# A nanobody interface on Dethiosulfovibrio YjcQ

Target, the YjcQ protein from Dethiosulfovibrio: MMKLETKELVLVAIYTEYQKDLPKMESISPDSIGIDPQLFNVAICKLDNEGYIRDAVMVFAGDEAFPVVVRTSKVKITNTGIEYIEGLFEIERSSRRYDKVRKVAEKLVDNVASQVLIGYITQVLAGF

Starting binder, a 112-residue nanobody (VHH): EVQLVESGGGLVQAGGSLRLSCVASGINIGNGMTAWYRQPPGNERDWVATIGKSKTFYADSVKGRFTVSRDNAKNTLYLQMNSLEPEDTATYYCWDPPSPIWGQGTLVTVSS

This is the structural model for those sequences.
Amino acid sequence: MMKLETKELVLVAIYTEYQKDLPKMESISPDSIGIDPQLFNVAICKLDNEGYIRDAVMVFAGDEAFPVVVRTSKVKITNTGIEYIEGLFEIERSSRRYDKVRKVAEKLVDNVASQVLIGYITQVLAGF
Amino acid sequence: EVQLVESGGGLVQAGGSLRLSCVASGINIGNGMTAWYRQPPGNERDWVATIGKSKTFYADSVKGRFTVSRDNAKNTLYLQMNSLEPEDTATYYCWDPPSPIWGQGTLVTVSS
């Protein structure tokens, strides 16, 4: 059974959006993927620090270690982030983008309870 | 060849119920993920419900009113729609991710 941390749920959502012809990374938000806003902000910060994404806009209040505001519109998934997700989901690099998203959805639907995340990923599949 | 054929739509008064069917051929829907979508008149296609091997998921707008299920003996997916509202008026489609084609759908019209 696949066990995913919050940062991995956020990364897989970013990976899924990346597969679209015209990705709109601003669509990746706490509400749109069903993740607590503070946990989402921490996850983005961790993903950026670990080199899985870049160009997130993060705003920190005072001496806070993690951002209080995150904007995703310019976020890019890095090759390291892509490889991490594809390794985790056993996705072949040469697979068609539709098949990559399908494999993500199929592996998550029986392992994740989030109505919103499953709805997001399933909607992306319908758009291909 | 995989085919998914929707049926069971019609005209119903608000508060009423309908049961939609999606008959599959060329694939065993009991072993995979499949979903219901709807397209309201003049609007984009929206996700309604997803059924996996063991779990079901619903859009907030239908949760508690709609139930997705399947009958493996008939290779058929169902959508039970209760407490229908005029906003539920749409053409309903089933979707099977291994075969990314859409059928004709089935029209549900909910009158006030």

The site on YjcQ was mostly helical, with one stretch running from Y98 to D110, another from Q115 to A126, and a loop carrying N111, V112 and S114 between them. In the starting design, the binder's CDR2 lay against target residues V109 to I118, and its CDR3 met target Y98, R102 and L125. Binder M33 in CDR1 rested on target A105 and V109, while framework residues Y37, R45, W47 and W102 covered target G119, T122, Q123 and A126.

All structures and binding outcomes here were computed, and none was tested by experiment. Numbering is sequential along each chain and follows no antibody scheme. Each variant was made from, and compared with, the best binder up to that point, called the working design.

## CDR2 along target D110 and Q115, with CDR3 substitutions

The first variant combined S54T in CDR2 with D96S in CDR3. Set against the starting design, it was predicted to bind about the same. T54 kept the serine's backbone hydrogen bond to target D110 and added one through its side chain. Binder position 96 only grazed target Y98, as either aspartate or serine, and binder P98 lost its packing on target R102. The gain and loss may have offset each other, and neither substitution was kept.

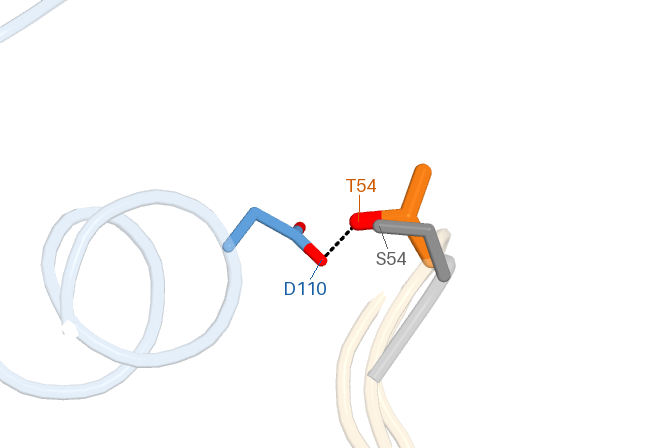
Binder S54T beside target D110, with the old side chain in gray, the new one in orange and the target in blue. Dashes in these pictures mark polar contacts in a single prediction; the text follows the consensus of the predictions, so the two can differ.

With G52N and T56I, both in CDR2, predicted binding trailed that of the working design. Where glycine had hardly reached the target, N52 packed against V109 and hydrogen-bonded to D110. Position 56 stayed at the fringe of target Q115. Binder K53 traded its backbone bond to target D110 for a salt bridge, and K55 gained a bond to that residue's backbone. However, binder Y37 and T50 lost their packing on target T122 and I118, respectively, so the polar gains may have cost some fit along the other helix.

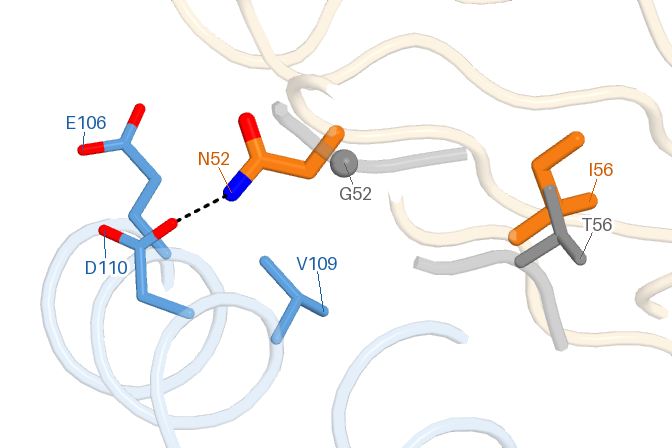
Binder G52N and T56I with target E106, V109 and D110.

With F57V in CDR2 and P98K in CDR3, the nanobody was predicted to outbind the working design. F57 had spread across target V109, A113, S114, Q115 and I118, whereas valine touched only Q115 and I118. K98 lay against target R102, as proline had. Binder T50 gained packing on target V109 and a hydrogen bond to T122, and binder K55 gained a backbone bond to target D110, although K53 and P97 lost some packing. A smaller residue at 57 may have let CDR2 settle better, but neither substitution was tested alone. Both were carried forward.

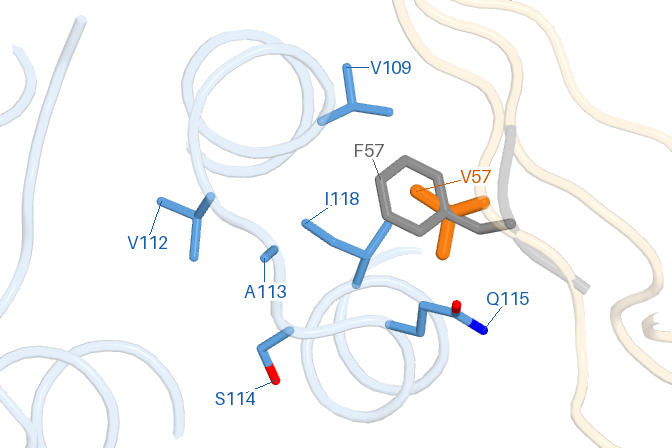
Binder F57V with target V109, A113, S114, Q115 and I118.

The Y58K variant, altered in CDR2, and the working design were predicted to bind about equally. Tyrosine and lysine each only brushed target Q115, which suggests that this side chain contributed little. Binder Y37 lost packing on target T122, and the hydrogen bonds from binder T50 to target T122 and binder K63 to target Q115 disappeared without evident cost. Y58 was retained.

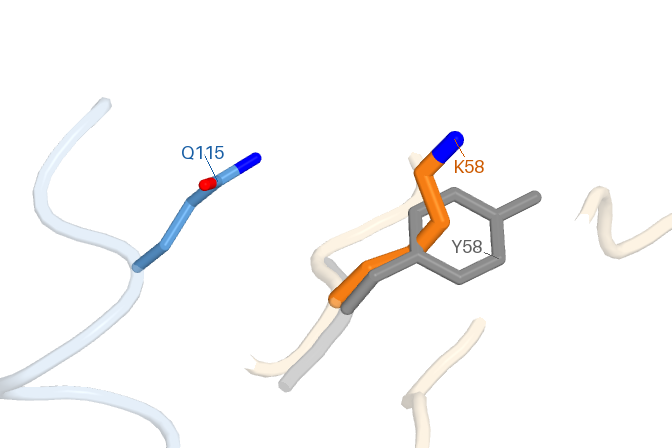
Binder Y58K beside target Q115.

Modelled binding by the CDR2 variant carrying K53Y and S54D fell short of the working design's. Both positions kept their backbone hydrogen bonds to target D110, but the serine's side-chain bond gave way to a carboxylate pressed close to the target's own. Repulsion between the negative charges is a likely cause, though K53Y may have contributed. Binder Y37 and T50 also lost contacts with target T122, and T50 came away from target V109.

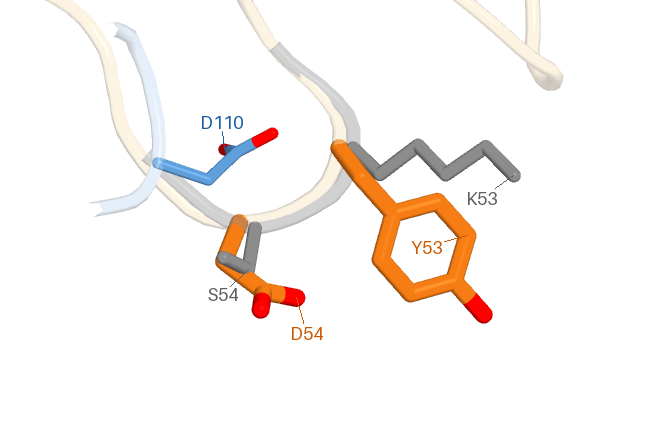
Binder K53Y and S54D beside target D110.

## The target's V112 loop and Y98 patch

Carrying K55R in CDR2 and P100Q in CDR3, the next variant appeared in the predictions to outbind the working design. R55 preserved the lysine's packing and backbone bond at target D110 and added a hydrogen bond to the backbone of target V112. Arginine's guanidinium group is well suited to the exposed carbonyls of a loop. Q100 rested on target Y98 much as proline had, and binder K63 lost its bond to target Q115. The contacts point to R55 without isolating it, and both substitutions entered the working design.

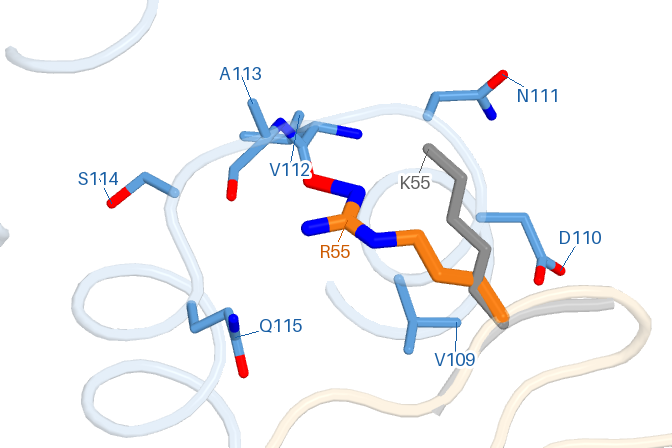
Binder K55R with target residues V109 through Q115.

V57I in CDR2 was then paired with K98R in CDR3. Versus the working design, this variant was predicted to bind more weakly. I57 touched target Q115 and I118 just as valine had, while R98 gave up the lysine's packing on target R102 and only skimmed R102 and E106. Binder M33 gained contact with target V109. Either the looser CDR3 contact or the added bulk at 57 could have been responsible.

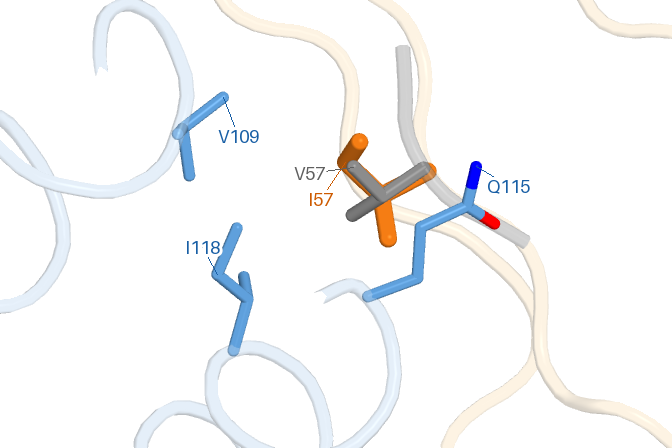
Binder V57I with target V109, Q115 and I118.

With R55Y alone, computed binding lagged far behind that of the working design. The tyrosine lay against target D110, N111 and V112 but reproduced none of the arginine's hydrogen bonds. Bonds from binder S54 to target D110 and binder Y58 to target Q115 also went, as did the packing of binder P97 on target L125. This single substitution suggests that an aromatic ring could not replace polar bonding at the loop.

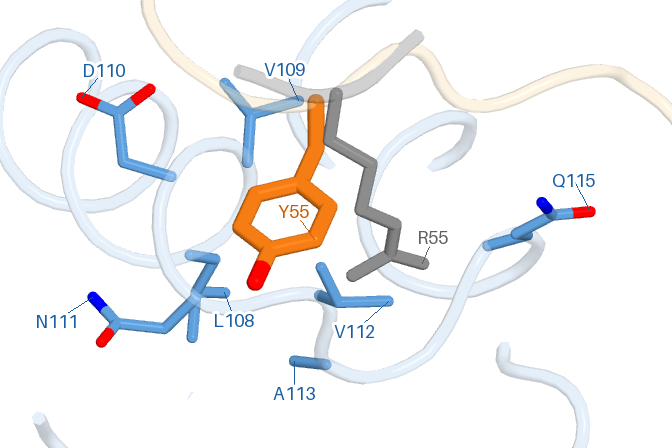
Binder R55Y with target L108 through A113 and Q115.

With R55L and Q100F in place, the binder was predicted to underperform the working design by a wide margin. Leucine held on to target D110, but its side chain could not hydrogen-bond to the V112 backbone. F100 packed on target Y98 and also reached F128. Among other shifts, binder Y37 and W47 lost packing on target T122, while bonds formed from binder W47 to target Q123 and binder K63 to target Q115. Given the R55Y result, removing the arginine was the likelier cause.

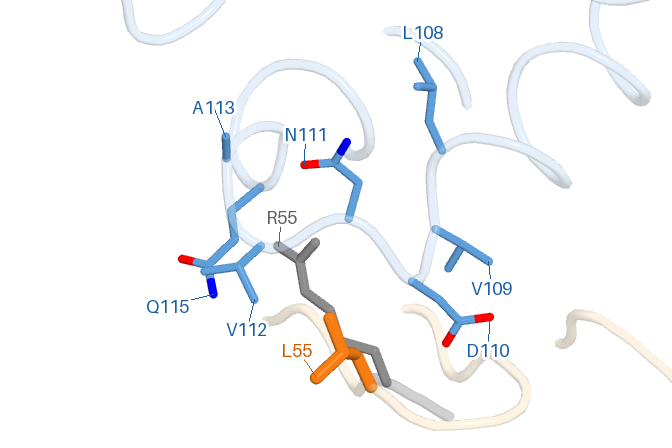
Binder R55L near target D110, N111 and V112.

The CDR3 variant P97K, compared with the working design, was expected to bind far more weakly. Proline had made a backbone hydrogen bond to target Y98 and nestled against R102 and L125. The variant could not be placed reliably on the target, so its contacts are unknown. A long, positive side chain may have fitted poorly so close to target R102.

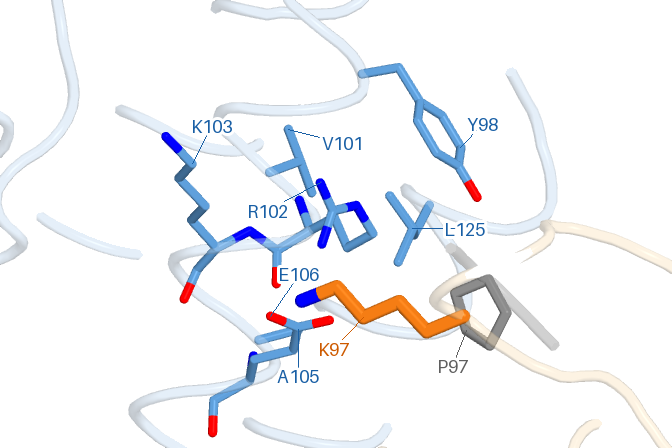
Binder P97K, laid onto the earlier design's pose, with target Y98, R102 and L125.

Predicted binding by the variant with R55F and Q100T was far below that of the working design. No dependable model of the complex emerged to show what replaced the arginine's contacts with target D110 and V112, or the glutamine's with Y98. Phenylalanine has no side-chain hydrogen-bond donor, and the result fitted the other replacements of R55, although a role for Q100T could not be excluded.

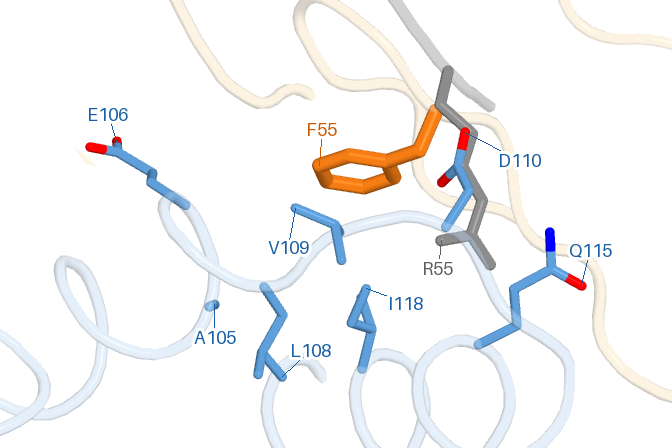
Binder R55F with target V109, D110, Q115 and I118.

## CDR2 and CDR3 across the target helices

With T50R and S54N in CDR2, the modelled binder greatly underperformed the working design. T50 had sat against target V109 and I118 while hydrogen-bonding to T122, and S54 had bonded to target D110. The variant's position on the target was too uncertain to read contacts from. Arginine was plausibly too large for the space threonine occupied, but its effect was not separated from that of S54N.

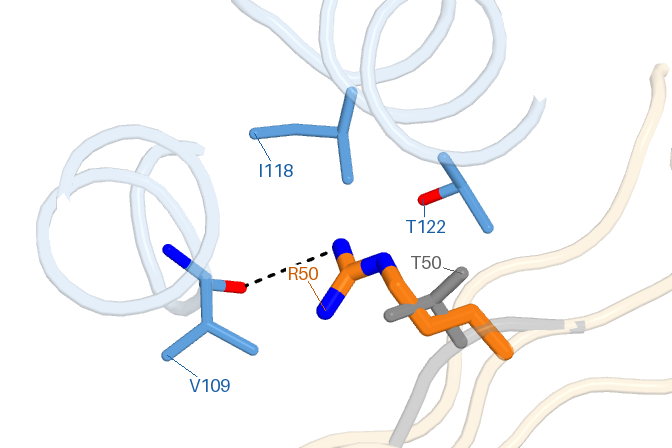
Binder T50R with target V109, I118 and T122.

A variant with Y58R in CDR2 and Q100M in CDR3 was predicted to bind about as well as the working design. Y58 had a backbone bond to target Q115 in that design, whereas R58 made only glancing contact. M100 took over the glutamine's packing on target Y98, and binder Y37 and W47 lost packing on target T122. Both substituted positions seemed fairly tolerant, and the working design stayed unchanged.

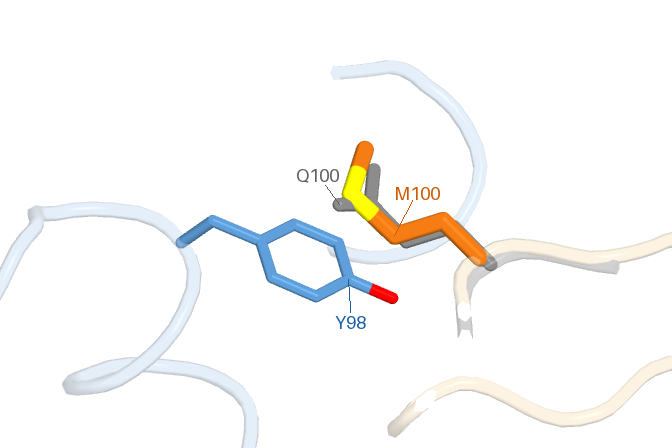
Binder Q100M beside target Y98.

Computed binding by the G52I variant, changed only in CDR2, surpassed that of the working design. Glycine had scarcely touched target V109 and D110, while isoleucine packed against E106 and V109. Binder M33 shifted from target E106 to T122 and L125, and binder W47 gained packing on target Q123. Binder T50 lost contact with target V109, and binder K53 lost its backbone bond to target D110. The branched hydrocarbon probably filled a gap over V109, a nonpolar surface less suited to the asparagine tried earlier. G52I was carried forward.

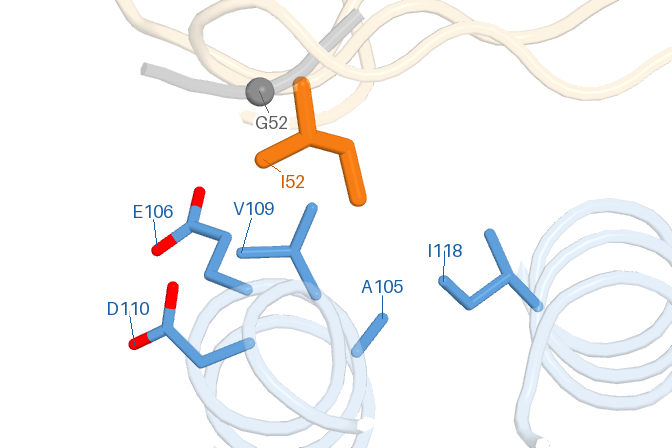
Binder G52I with target A105, E106, V109, D110 and I118.

With P97A in CDR3, the binder was predicted to match the working design. Alanine preserved the backbone hydrogen bond to target Y98 and added packing on R102. The proline ring thus seemed dispensable when another small residue replaced it, but the substitution was not adopted.

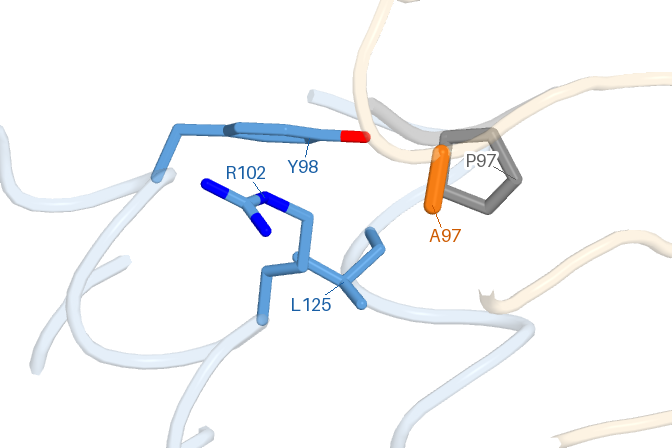
Binder P97A with target Y98, R102 and L125.

Against the working design, the CDR2 variant T50I was computed to bind more weakly. Isoleucine exchanged the threonine's hydrogen bond to target T122 for packing on I118 and T122. Binder Y37 and R45 gained bonds to target Q123, but binder W47 came off target T122, and R55 lost its bonds to the backbone of target N111 and V112. The T50 hydrogen bond had vanished harmlessly in the Y58K variant, so the cost here may have come from extra bulk displacing R55.

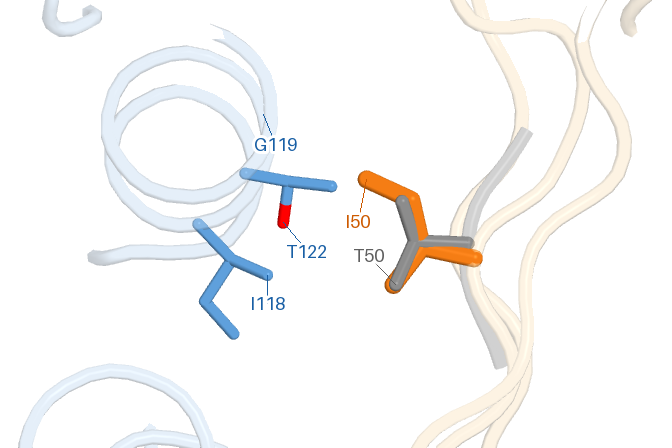
Binder T50I with target I118, G119 and T122.

P97K was tried again, now alongside I52, and its predicted binding fell far short of the working design's. Proline had supplied the backbone bond to target Y98, while the lysine variant once more yielded no trustworthy placement. Taken with the alanine result, this suggests that the trouble lay in lysine's size or charge.

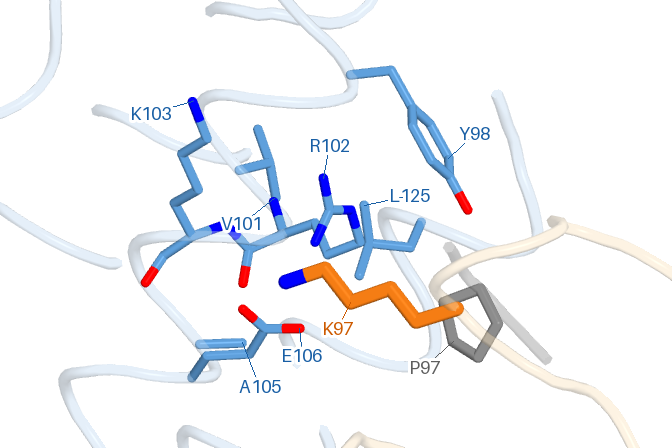
Binder P97K, overlaid on the earlier design's pose, near target Y98, R102, E106 and L125.

With T50I in CDR2 and S99A in CDR3, the binder was expected to underperform the working design. I50 again packed on target I118 and T122 in place of the hydrogen bond, and position 99 made no lasting target contact in either form. Binder Y37 and R45 bonded to target Q123, and binder P97 reached target L125, but packing was lost between binder W47 and target T122 and Q123, and between binder K53 and target V109. T50I probably accounted for the result, since it had fared similarly alone.

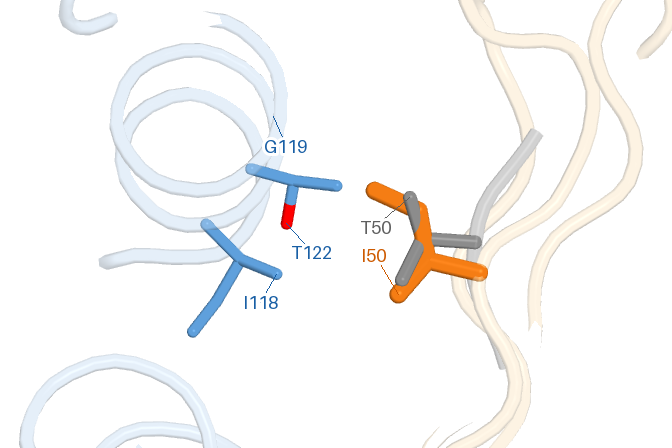
Binder T50I beside target I118, G119 and T122.

## The whole interface

The best design overall carried G52I, K55R, F57V, P98K and P100Q. It was predicted to bind far better than the starting nanobody, and its interface was modelled with confidence.

Final sequence: EVQLVESGGGLVQAGGSLRLSCVASGINIGNGMTAWYRQPPGNERDWVATIIKSRTVYADSVKGRFTVSRDNAKNTLYLQMNSLEPEDTATYYCWDPKSQIWGQGTLVTVSS

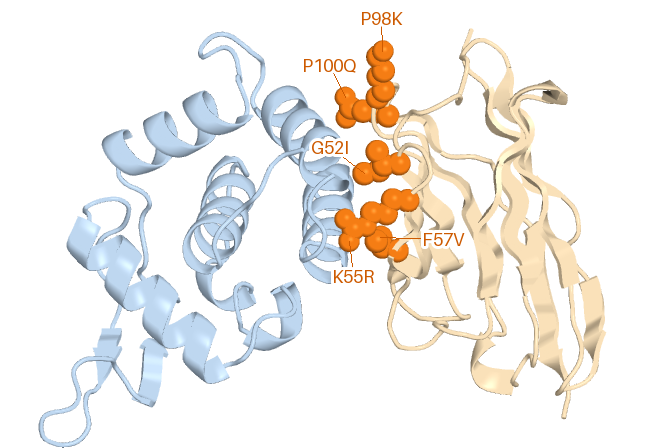
The final complex, with the target in pale blue, the binder in pale orange and side chains that differ from the start as orange spheres.

The predictions favored a CDR2 that combined close nonpolar packing with hydrogen bonds to the target loop. Binder position 52 did best with isoleucine over target E106 and V109, and position 55 with arginine bonding to the backbone of target V109, N111 and V112. A small polar threonine suited position 50 beside target T122. Compact valine appeared to suit position 57 over target Q115 and I118, though its effect was never separated from that of binder K98 on target R102.

In CDR3, the models favored a small residue at 97 with its backbone bonded to target Y98, and accepted glutamine or methionine at 100. Binder M33, Y37, W47, W95 and W102 covered the target helix from G119 to A126 but were never varied. The predictions argued against aromatic or aliphatic replacements for R55, larger residues at 50 and lysine at 97, and more tentatively against an acidic residue at 54 facing target D110.